The binder covers a patch on an HD domain-containing protein from Bacteroidota, where a helical face of leucines and aromatic rings lies among charged side chains and two stretches of loop. The binder itself is a 64-residue minibinder that meets this surface mainly with two helices.

The target sequence: MQLDDAGNFIIQRLKTELPGHLVYHNADHAKDVYDAAKHIAEAQGIAGEELTLLLTAAYYHDSGFLIKAEGHEEESCRIARETLPYYGYTRDEIAKICGMILATRLPQSPQNLLEEILADADLDNLGRDDFFIISERLFLESLYLGKAATKDEWNGQQINFMENHRYFTKSAINLRQAKKDANLGRIKVQV

The starting binder: MKKSNKEIKKAFEARMRYYGKEYDEAVKEYKENGGDISELSDEAIATVDIMKAIIRAYRQLMAQ

Computed backbone of the complex, before any changes:
């Protein structure tokens, strides 16, 4: 499995081929999720082949946005099946990567530890100090799609989303739960 | 229900106005630091990055 070459390939496509309004669902987000997945995985004792599968899935998980926003998880799996064989990935390895990619679909329902780690990594930012900066980027995408028009509408949507979200792994809970609760509380004071 | 293109345009223009003063302050800080972006505050960097994102999305909306 040629992780670095596969990652470089997909990150370069995200940097050069995505629509300009995708100011959140882009190469920076894919790298952010990669870093979060690595951190959570190491804290969970994940190494070797399993870590490589997870980090590949992190790079690829939003690649379906190259094609379309709705159903992007299935399109990400399609891109993984088409391109990862050229980087030395087997069909069985790609099937595991696709399982993890599909686990990022909302509402999240991961079925194993690697899927839980990627699901937690995809929403790691909810429990971080940079939450409000990152959330603003997602708000801009929501404005572009006409799903929100005001910050008050967005804040209401974020409160509902965060109240229905949970971290799955002990490591993500330990790292992120307290700050996620604080961030949610700050949104609620603004309304 | 989806907002109209007119409503979406107005929403982006409102976000540009919201950040406009903070963006002007970030540009002033940049000039006072001799044009060295590495000396900008984290807040100024964040404001510049957000305004760039707003402008990029707005330009794509206007090109439709």
């Amino acid at each position: 499995m040629q992780l670095d070459d596969a990652g470089n390939f997909i990150i370069q496509r995200l940097k050069t081929e995505l629509p300009g309004h995708l100011v959140y669902h882009n190469a920076d987000h894919a790298k952010d999720v990669y870093d979060a997945a690595k951190h959570i995985a190491e804290a969970q004792g994940i190494a070797g082949e399993e870590l490589t599968l997870l980090l590949t899935a992190a790079y690829y998980h939003d690649s379906g946005f190259l094609i379309k926003a709705e159903g992007h998880e299935e399109e990400s799996c399609r891109i993984a099946r088409e391109t990862l064989p050229y980087y030395g990935y087997t069909r069985d390895e790609i099937a595991k990567i696709c399982g993890m990619i599909l686990a990022t679909r909302l509402p999240q329902s991961p079925q194993n530890l690697l899927e839980e780690i990627l699901a937690d990594a995809d929403l790691d930012n909810l429990g971080r100090d940079d939450f409000f900066i990152i959330s603003e980027r997602l708000f801009l995408e929501s404005l572009y799609l006409g799903k929100a028009a005001t910050k008050d509408e967005w804040n209401g949507q974020q409160i509902n989303f965060m109240e229905n979200h949970r971290y799955f792994t002990k490591s993500a809970i330990n790292l992120r739960q307290a700050k996620k609760d604080a961030n949610l509380g700050r949104i609620k004071v603004q309304v | 229900m989806k907002k109209s293109n007119k409503e979406i345009k107005k929403a982006f223009e409102a976000r540009m106005r919201y950040y406009g003063k903070e963006y002007d302050e970030a540009v002033k800080e940049y000039k006072e630091n001799g044009g060295d972006i590495s000396e900008l505050s984290d807040e100024a960097i964040a404001t510049v990055d957000i305004m760039k994102a707003i402008i990029r999305a707005y330009r794509q909306l206007m090109a439709q």

Every complex here is a computed model, and every binding outcome is a prediction drawn from such models. Each mutant is compared with the template, the best design so far.

Problem: Does the binder bind the target better with Q60M, in its second helix?

Solution: No, the prediction is about the same. Gln60 hydrogen-bonds to the target's Gly20, His21 and Tyr144. Methionine gives up those bonds but still rests against all three residues, which suggests that the bonds add little.

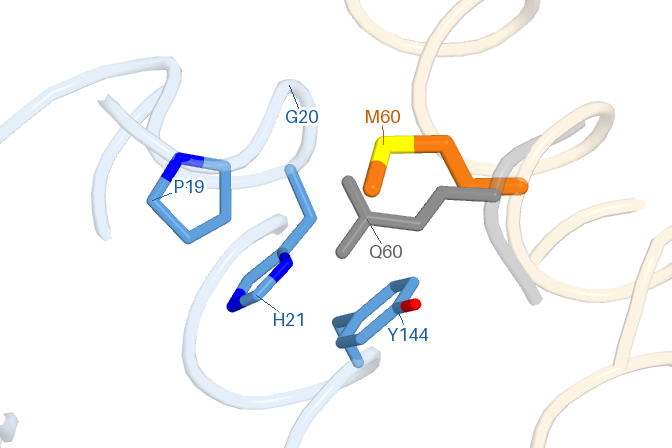
Q60M beside target Pro19, Gly20, His21 and Tyr144, with the old side chain gray, the new one orange and target residues blue. Only one of the repeated predictions is pictured each time, with dashes for its possible hydrogen bonds; some don't hold up in repeat predictions, and the text doesn't count them.

Problem: Suppose the second helix carries A53Y. Is this a poorer binder?

Solution: Yes, it is predicted to be poorer. Ala53 sits against target Val23. Tyrosine also reaches His21 and Leu140, but the binder's Phe12, Arg56 and Ala57 each lose a contact. The big ring probably crowds its neighbors out of place.

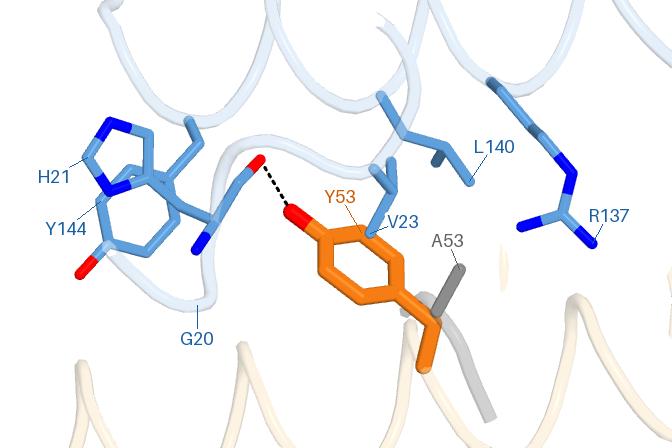
A53Y among target His21, Val23, Arg137 and Leu140.

Problem: Does F12H, in the first helix, improve or worsen binding?

Solution: It greatly worsens predicted binding. Phe12 lies on a hydrophobic patch formed by target Leu140, Leu143 and Tyr144. The smaller, more polar histidine is presumably a poor match, though the mutant cannot be placed reliably enough to read its contacts.

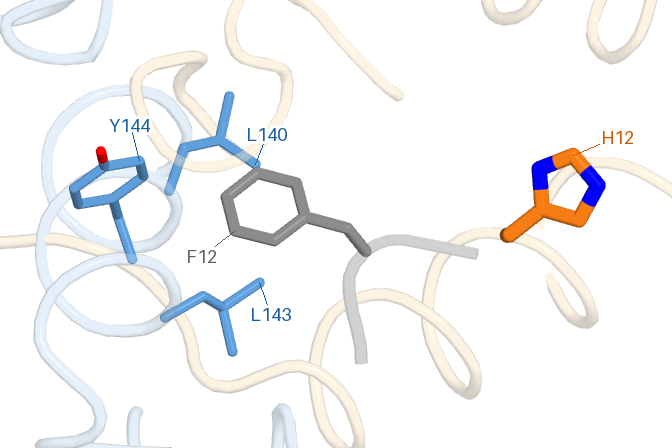
F12H laid onto the template's pose, with target Leu140, Leu143 and Tyr144.

Problem: Is binding better with Y19W, in the first helix?

Solution: Yes, it is predicted to be better. Tryptophan keeps the tyrosine's packing and hydrogen bonding with target Glu136, and its larger ring extends to Ile133. Binder Ile50 also reaches Ile133 and Arg15 reaches Leu140, although Ile8 leaves target Tyr144. The added hydrophobic contact likely explains the gain, and this mutant becomes the template.

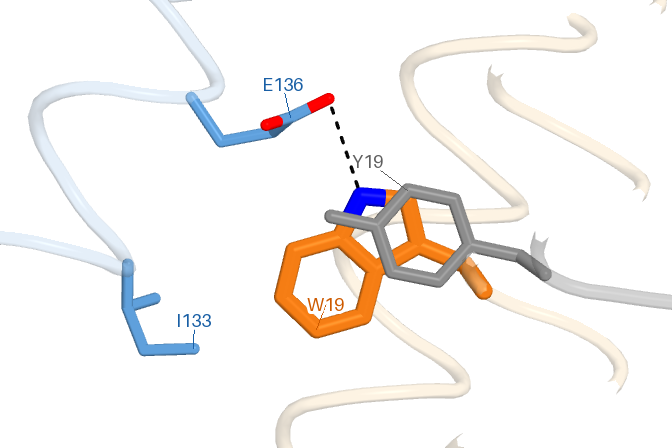
Y19W next to target Ile133 and Glu136.

Problem: Suppose F12T and R56E are both present, one in each helix. Does the binder get poorer?

Solution: Yes, far poorer in the prediction. Threonine only grazes target Leu143, leaving the rest of the phenylalanine's patch behind. Glu56 removes a positive charge near target Arg137, but loses the arginine's contact with target Gly20, and the binder shifts. Losing the ring is a plausible cause, but the two edits cannot be separated here.

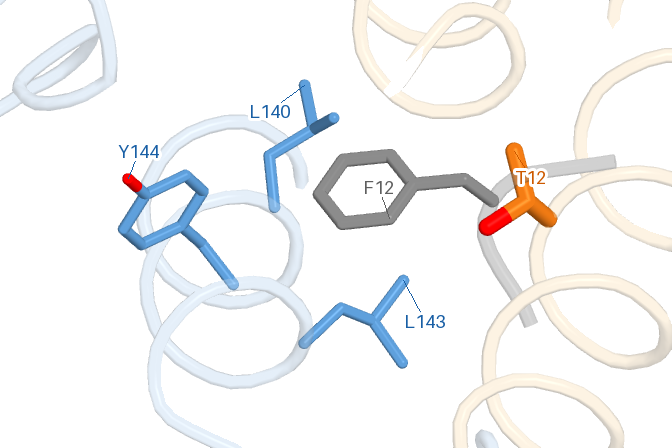
F12T facing target Leu140, Leu143 and Tyr144.

Problem: Do K3Y, in the opening loop, and G20K, in the first helix, together improve or worsen binding?

Solution: They improve predicted binding. Tyr3 keeps the lysine's packing against target Gly146, Ala148 and Ala149, but loses a backbone hydrogen bond. At target Glu153, packing and a hydrogen bond replace a salt bridge. Binder position 20 makes no lasting contact before or after, though lysine generally favors a helix more than glycine does. Either edit could be responsible, and both enter the template.

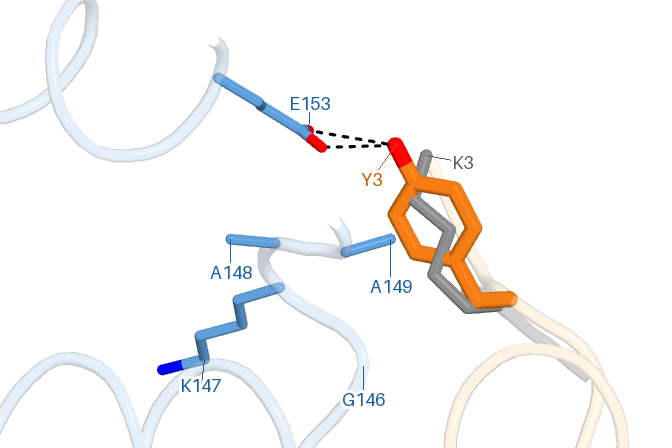
K3Y alongside target Gly146, Ala148, Ala149 and Glu153.

Problem: Does the binder hold the target better with A53I?

Solution: No, its predicted binding is far worse. Isoleucine stays on target Val23 and adds Arg137, while binder Ala11, Arg56 and Ala57 each lose a contact. As with tyrosine, extra bulk here seems to disturb the surrounding fit.

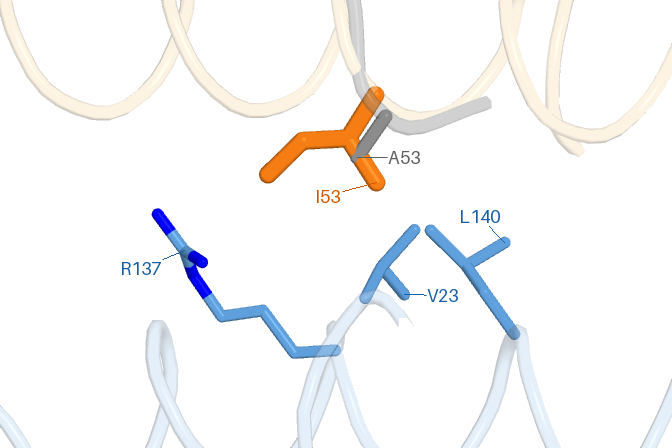
A53I near target Val23, Arg137 and Leu140.

Problem: Suppose the second helix takes both I50D and L61W. Does binding suffer?

Solution: Yes, predicted binding suffers badly. Ile50 lies against target Ile133 and Glu136, and Leu61 against Tyr144, but the mutant has no dependable docked position to compare. Aspartate would remove hydrophobic contact and set one negative charge beside another, while tryptophan may be too large. Either or both could be at fault.

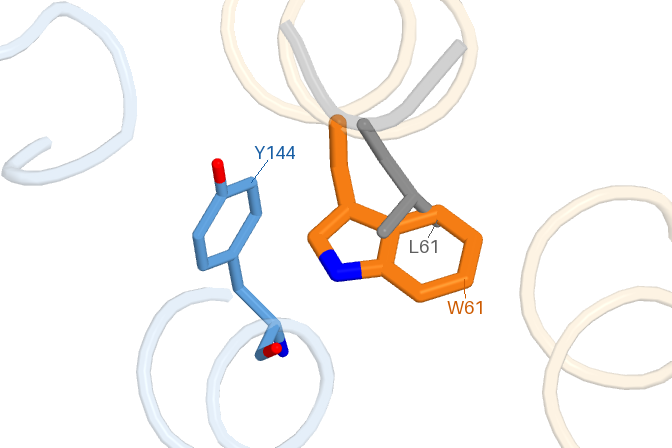
L61W laid onto the template's pose, with target Tyr144.

Problem: Can you tell whether Q60F improves or worsens binding?

Solution: Neither; it looks neutral in the model. Phenylalanine trades the glutamine's hydrogen bonds for packing alone, against target Pro19, Gly20, His21 and Tyr144. Elsewhere, binder Lys2 gains a backbone hydrogen bond and Gln64 loses its bond to Tyr144. Again, position 60 seems not to need a polar side chain.

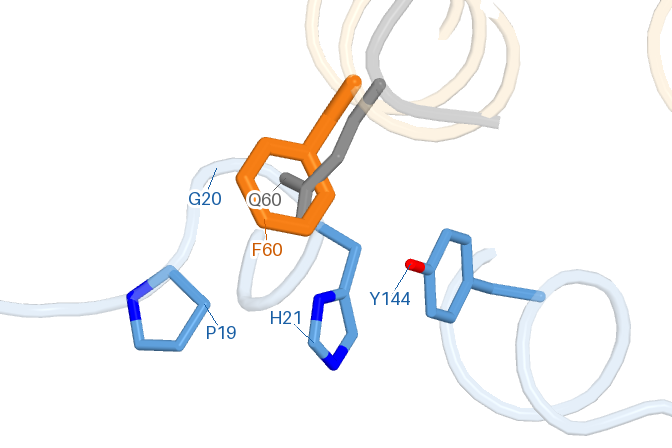
Q60F beside target Pro19, Gly20, His21 and Tyr144.

Problem: Is binding better with A53G plus Q64R, at the binder's C-terminus?

Solution: No, it is expected to stay about the same. Glycine only brushes target Val23, where alanine packs, and arginine loses the glutamine's hydrogen bond to target Tyr144. Unless the edits offset each other, neither contact appears essential.

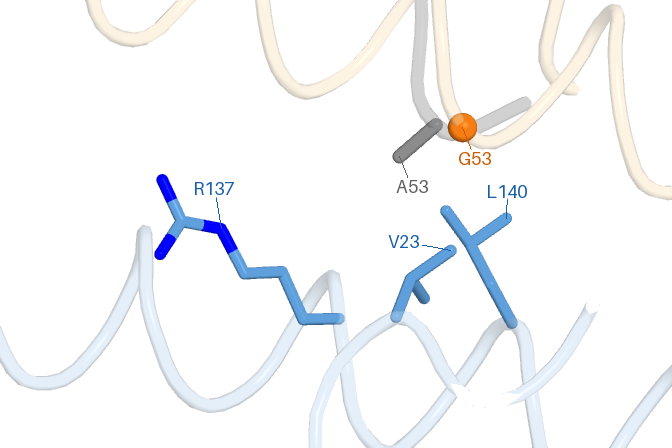
A53G near target Val23, Arg137 and Leu140.

Problem: Suppose the opening loop carries K2E. Is the binder any poorer?

Solution: No, it is predicted to be about as good as before. Lysine and glutamate both just skim target Gly146, so the reversed charge probably has little to act on.

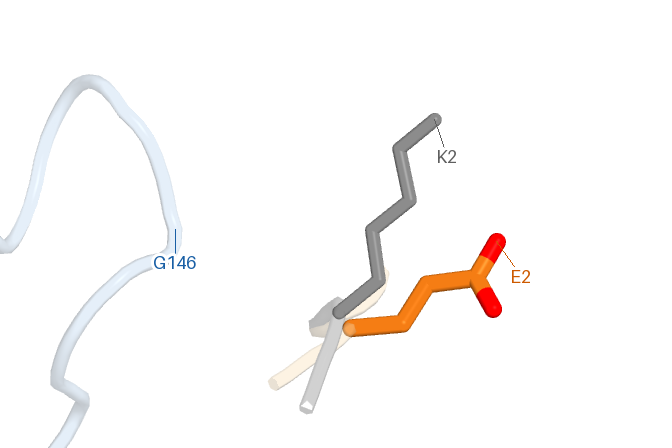
K2E with target Gly146.

Problem: Does F12L help or hurt binding?

Solution: It hurts predicted binding. Leucine keeps target Leu143 but misses Leu140 and Tyr144, and binder Ala57 and Gln60 lose their packing against target His21. Being hydrophobic is apparently not enough, and the patch seems to need the breadth of the phenylalanine ring.

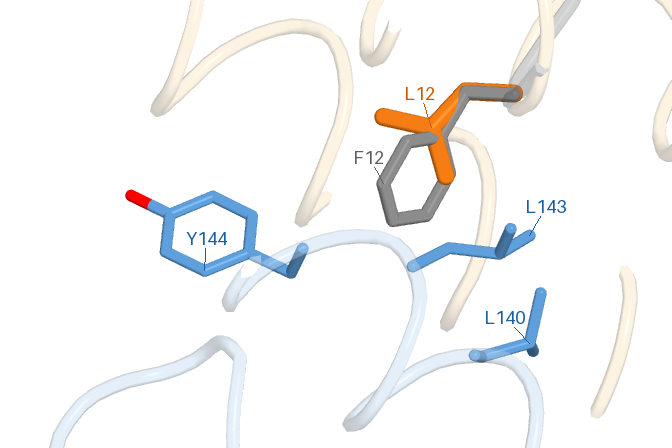
F12L facing target Leu140, Leu143 and Tyr144.

Problem: Does the binder bind better with A57L, in the second helix?

Solution: Yes, its computed binding is better. Alanine touches only target His21, whereas leucine also reaches Val23, Leu140 and Tyr144, bridging the target's loop and helix. Filling that space seems to outweigh the contacts that binder Arg56 and Gln60 lose with target Gly20. The edit joins the template.

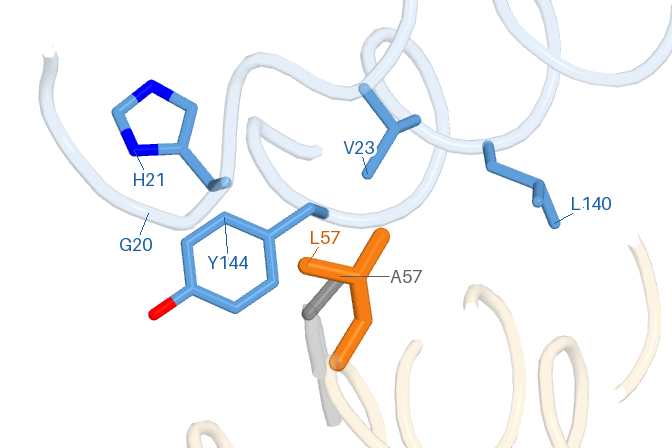
A57L among target His21, Val23, Leu140 and Tyr144.

Problem: Suppose A53D is present. Does that make a poorer binder?

Solution: Yes, a poorer one by prediction. Aspartate retains the alanine's contact with target Val23 and adds a salt bridge to Arg137, so the contacts alone do not explain the drop. It does fit the idea that this position has little room for anything larger than alanine.

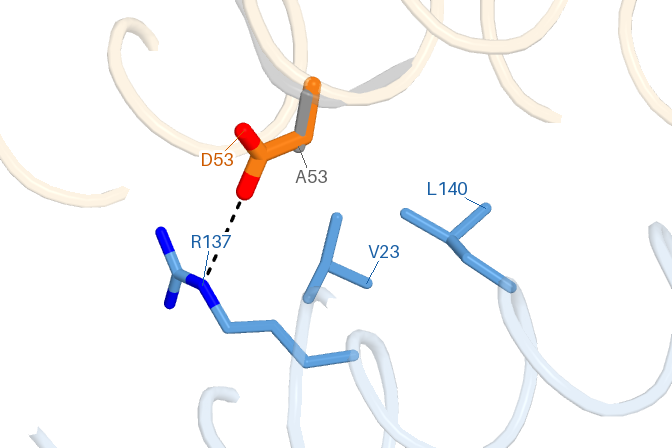
A53D near target Val23, Arg137 and Leu140.

Problem: Does L61V, late in the second helix, improve or worsen binding?

Solution: Neither; the prediction is neutral. Valine leans on target Tyr144 as leucine does, so a shorter hydrophobic side chain appears sufficient.

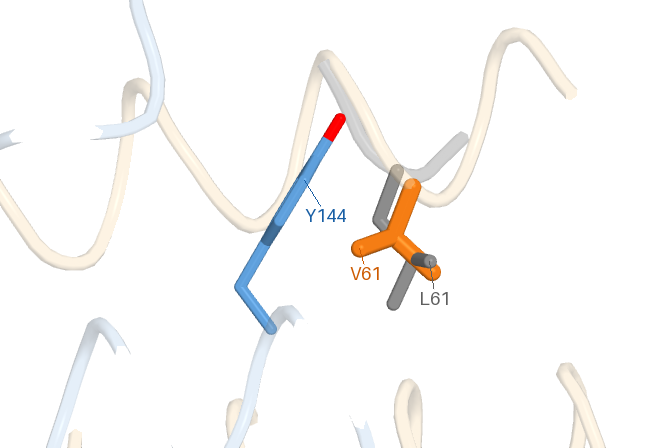
L61V with target Tyr144.

Problem: Is the target bound better with R56T?

Solution: No, modelled binding is about the same. Arg56 hydrogen-bonds to the backbone of target Gly20, while threonine makes no persistent contact. Binder Gln60 gains a hydrogen bond to target Tyr144, which may compensate, or the arginine may simply matter little.

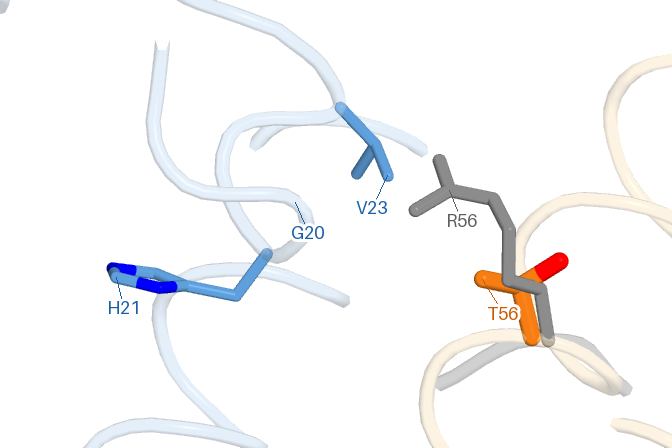
R56T beside target Gly20, His21 and Val23.

The best design carries K3Y, Y19W, G20K and A57L. It is predicted to bind far better than the starting binder, and its interface is modelled with confidence.

Its sequence: MKYSNKEIKKAFEARMRYWKKEYDEAVKEYKENGGDISELSDEAIATVDIMKAIIRLYRQLMAQ

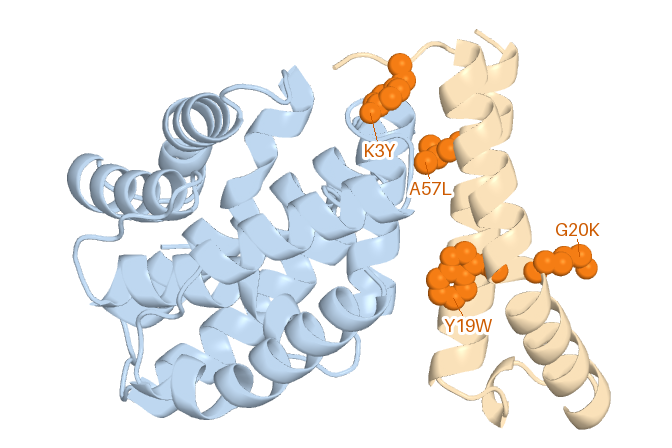
The whole final complex, with the target pale blue, the binder pale orange and the side chains changed from the start as orange spheres.

What the predictions favor against this target is hydrophobic coverage of Leu140, Leu143, Tyr144 and the neighboring loop. The binder supplies it with a broad nonpolar ring, Phe12, and a bridging aliphatic side chain, Leu57. At target Ile133 and Glu136, tryptophan is preferred over tyrosine at binder position 19, with Ile50 packing alongside and Arg15 forming a salt bridge. Binder Tyr3 and Lys20 are favored as a pair.

The predictions also favor keeping binder position 53 small, even when a larger residue offers a new hydrogen bond or salt bridge. They argue against smaller or more polar replacements for Phe12, and against combining Asp50 with Trp61. Binder positions 2, 60, 61 and 64 tolerate the edits tried, as does position 56 with threonine, so a close hydrophobic fit at the center appears to matter more than hydrogen bonds at the rim.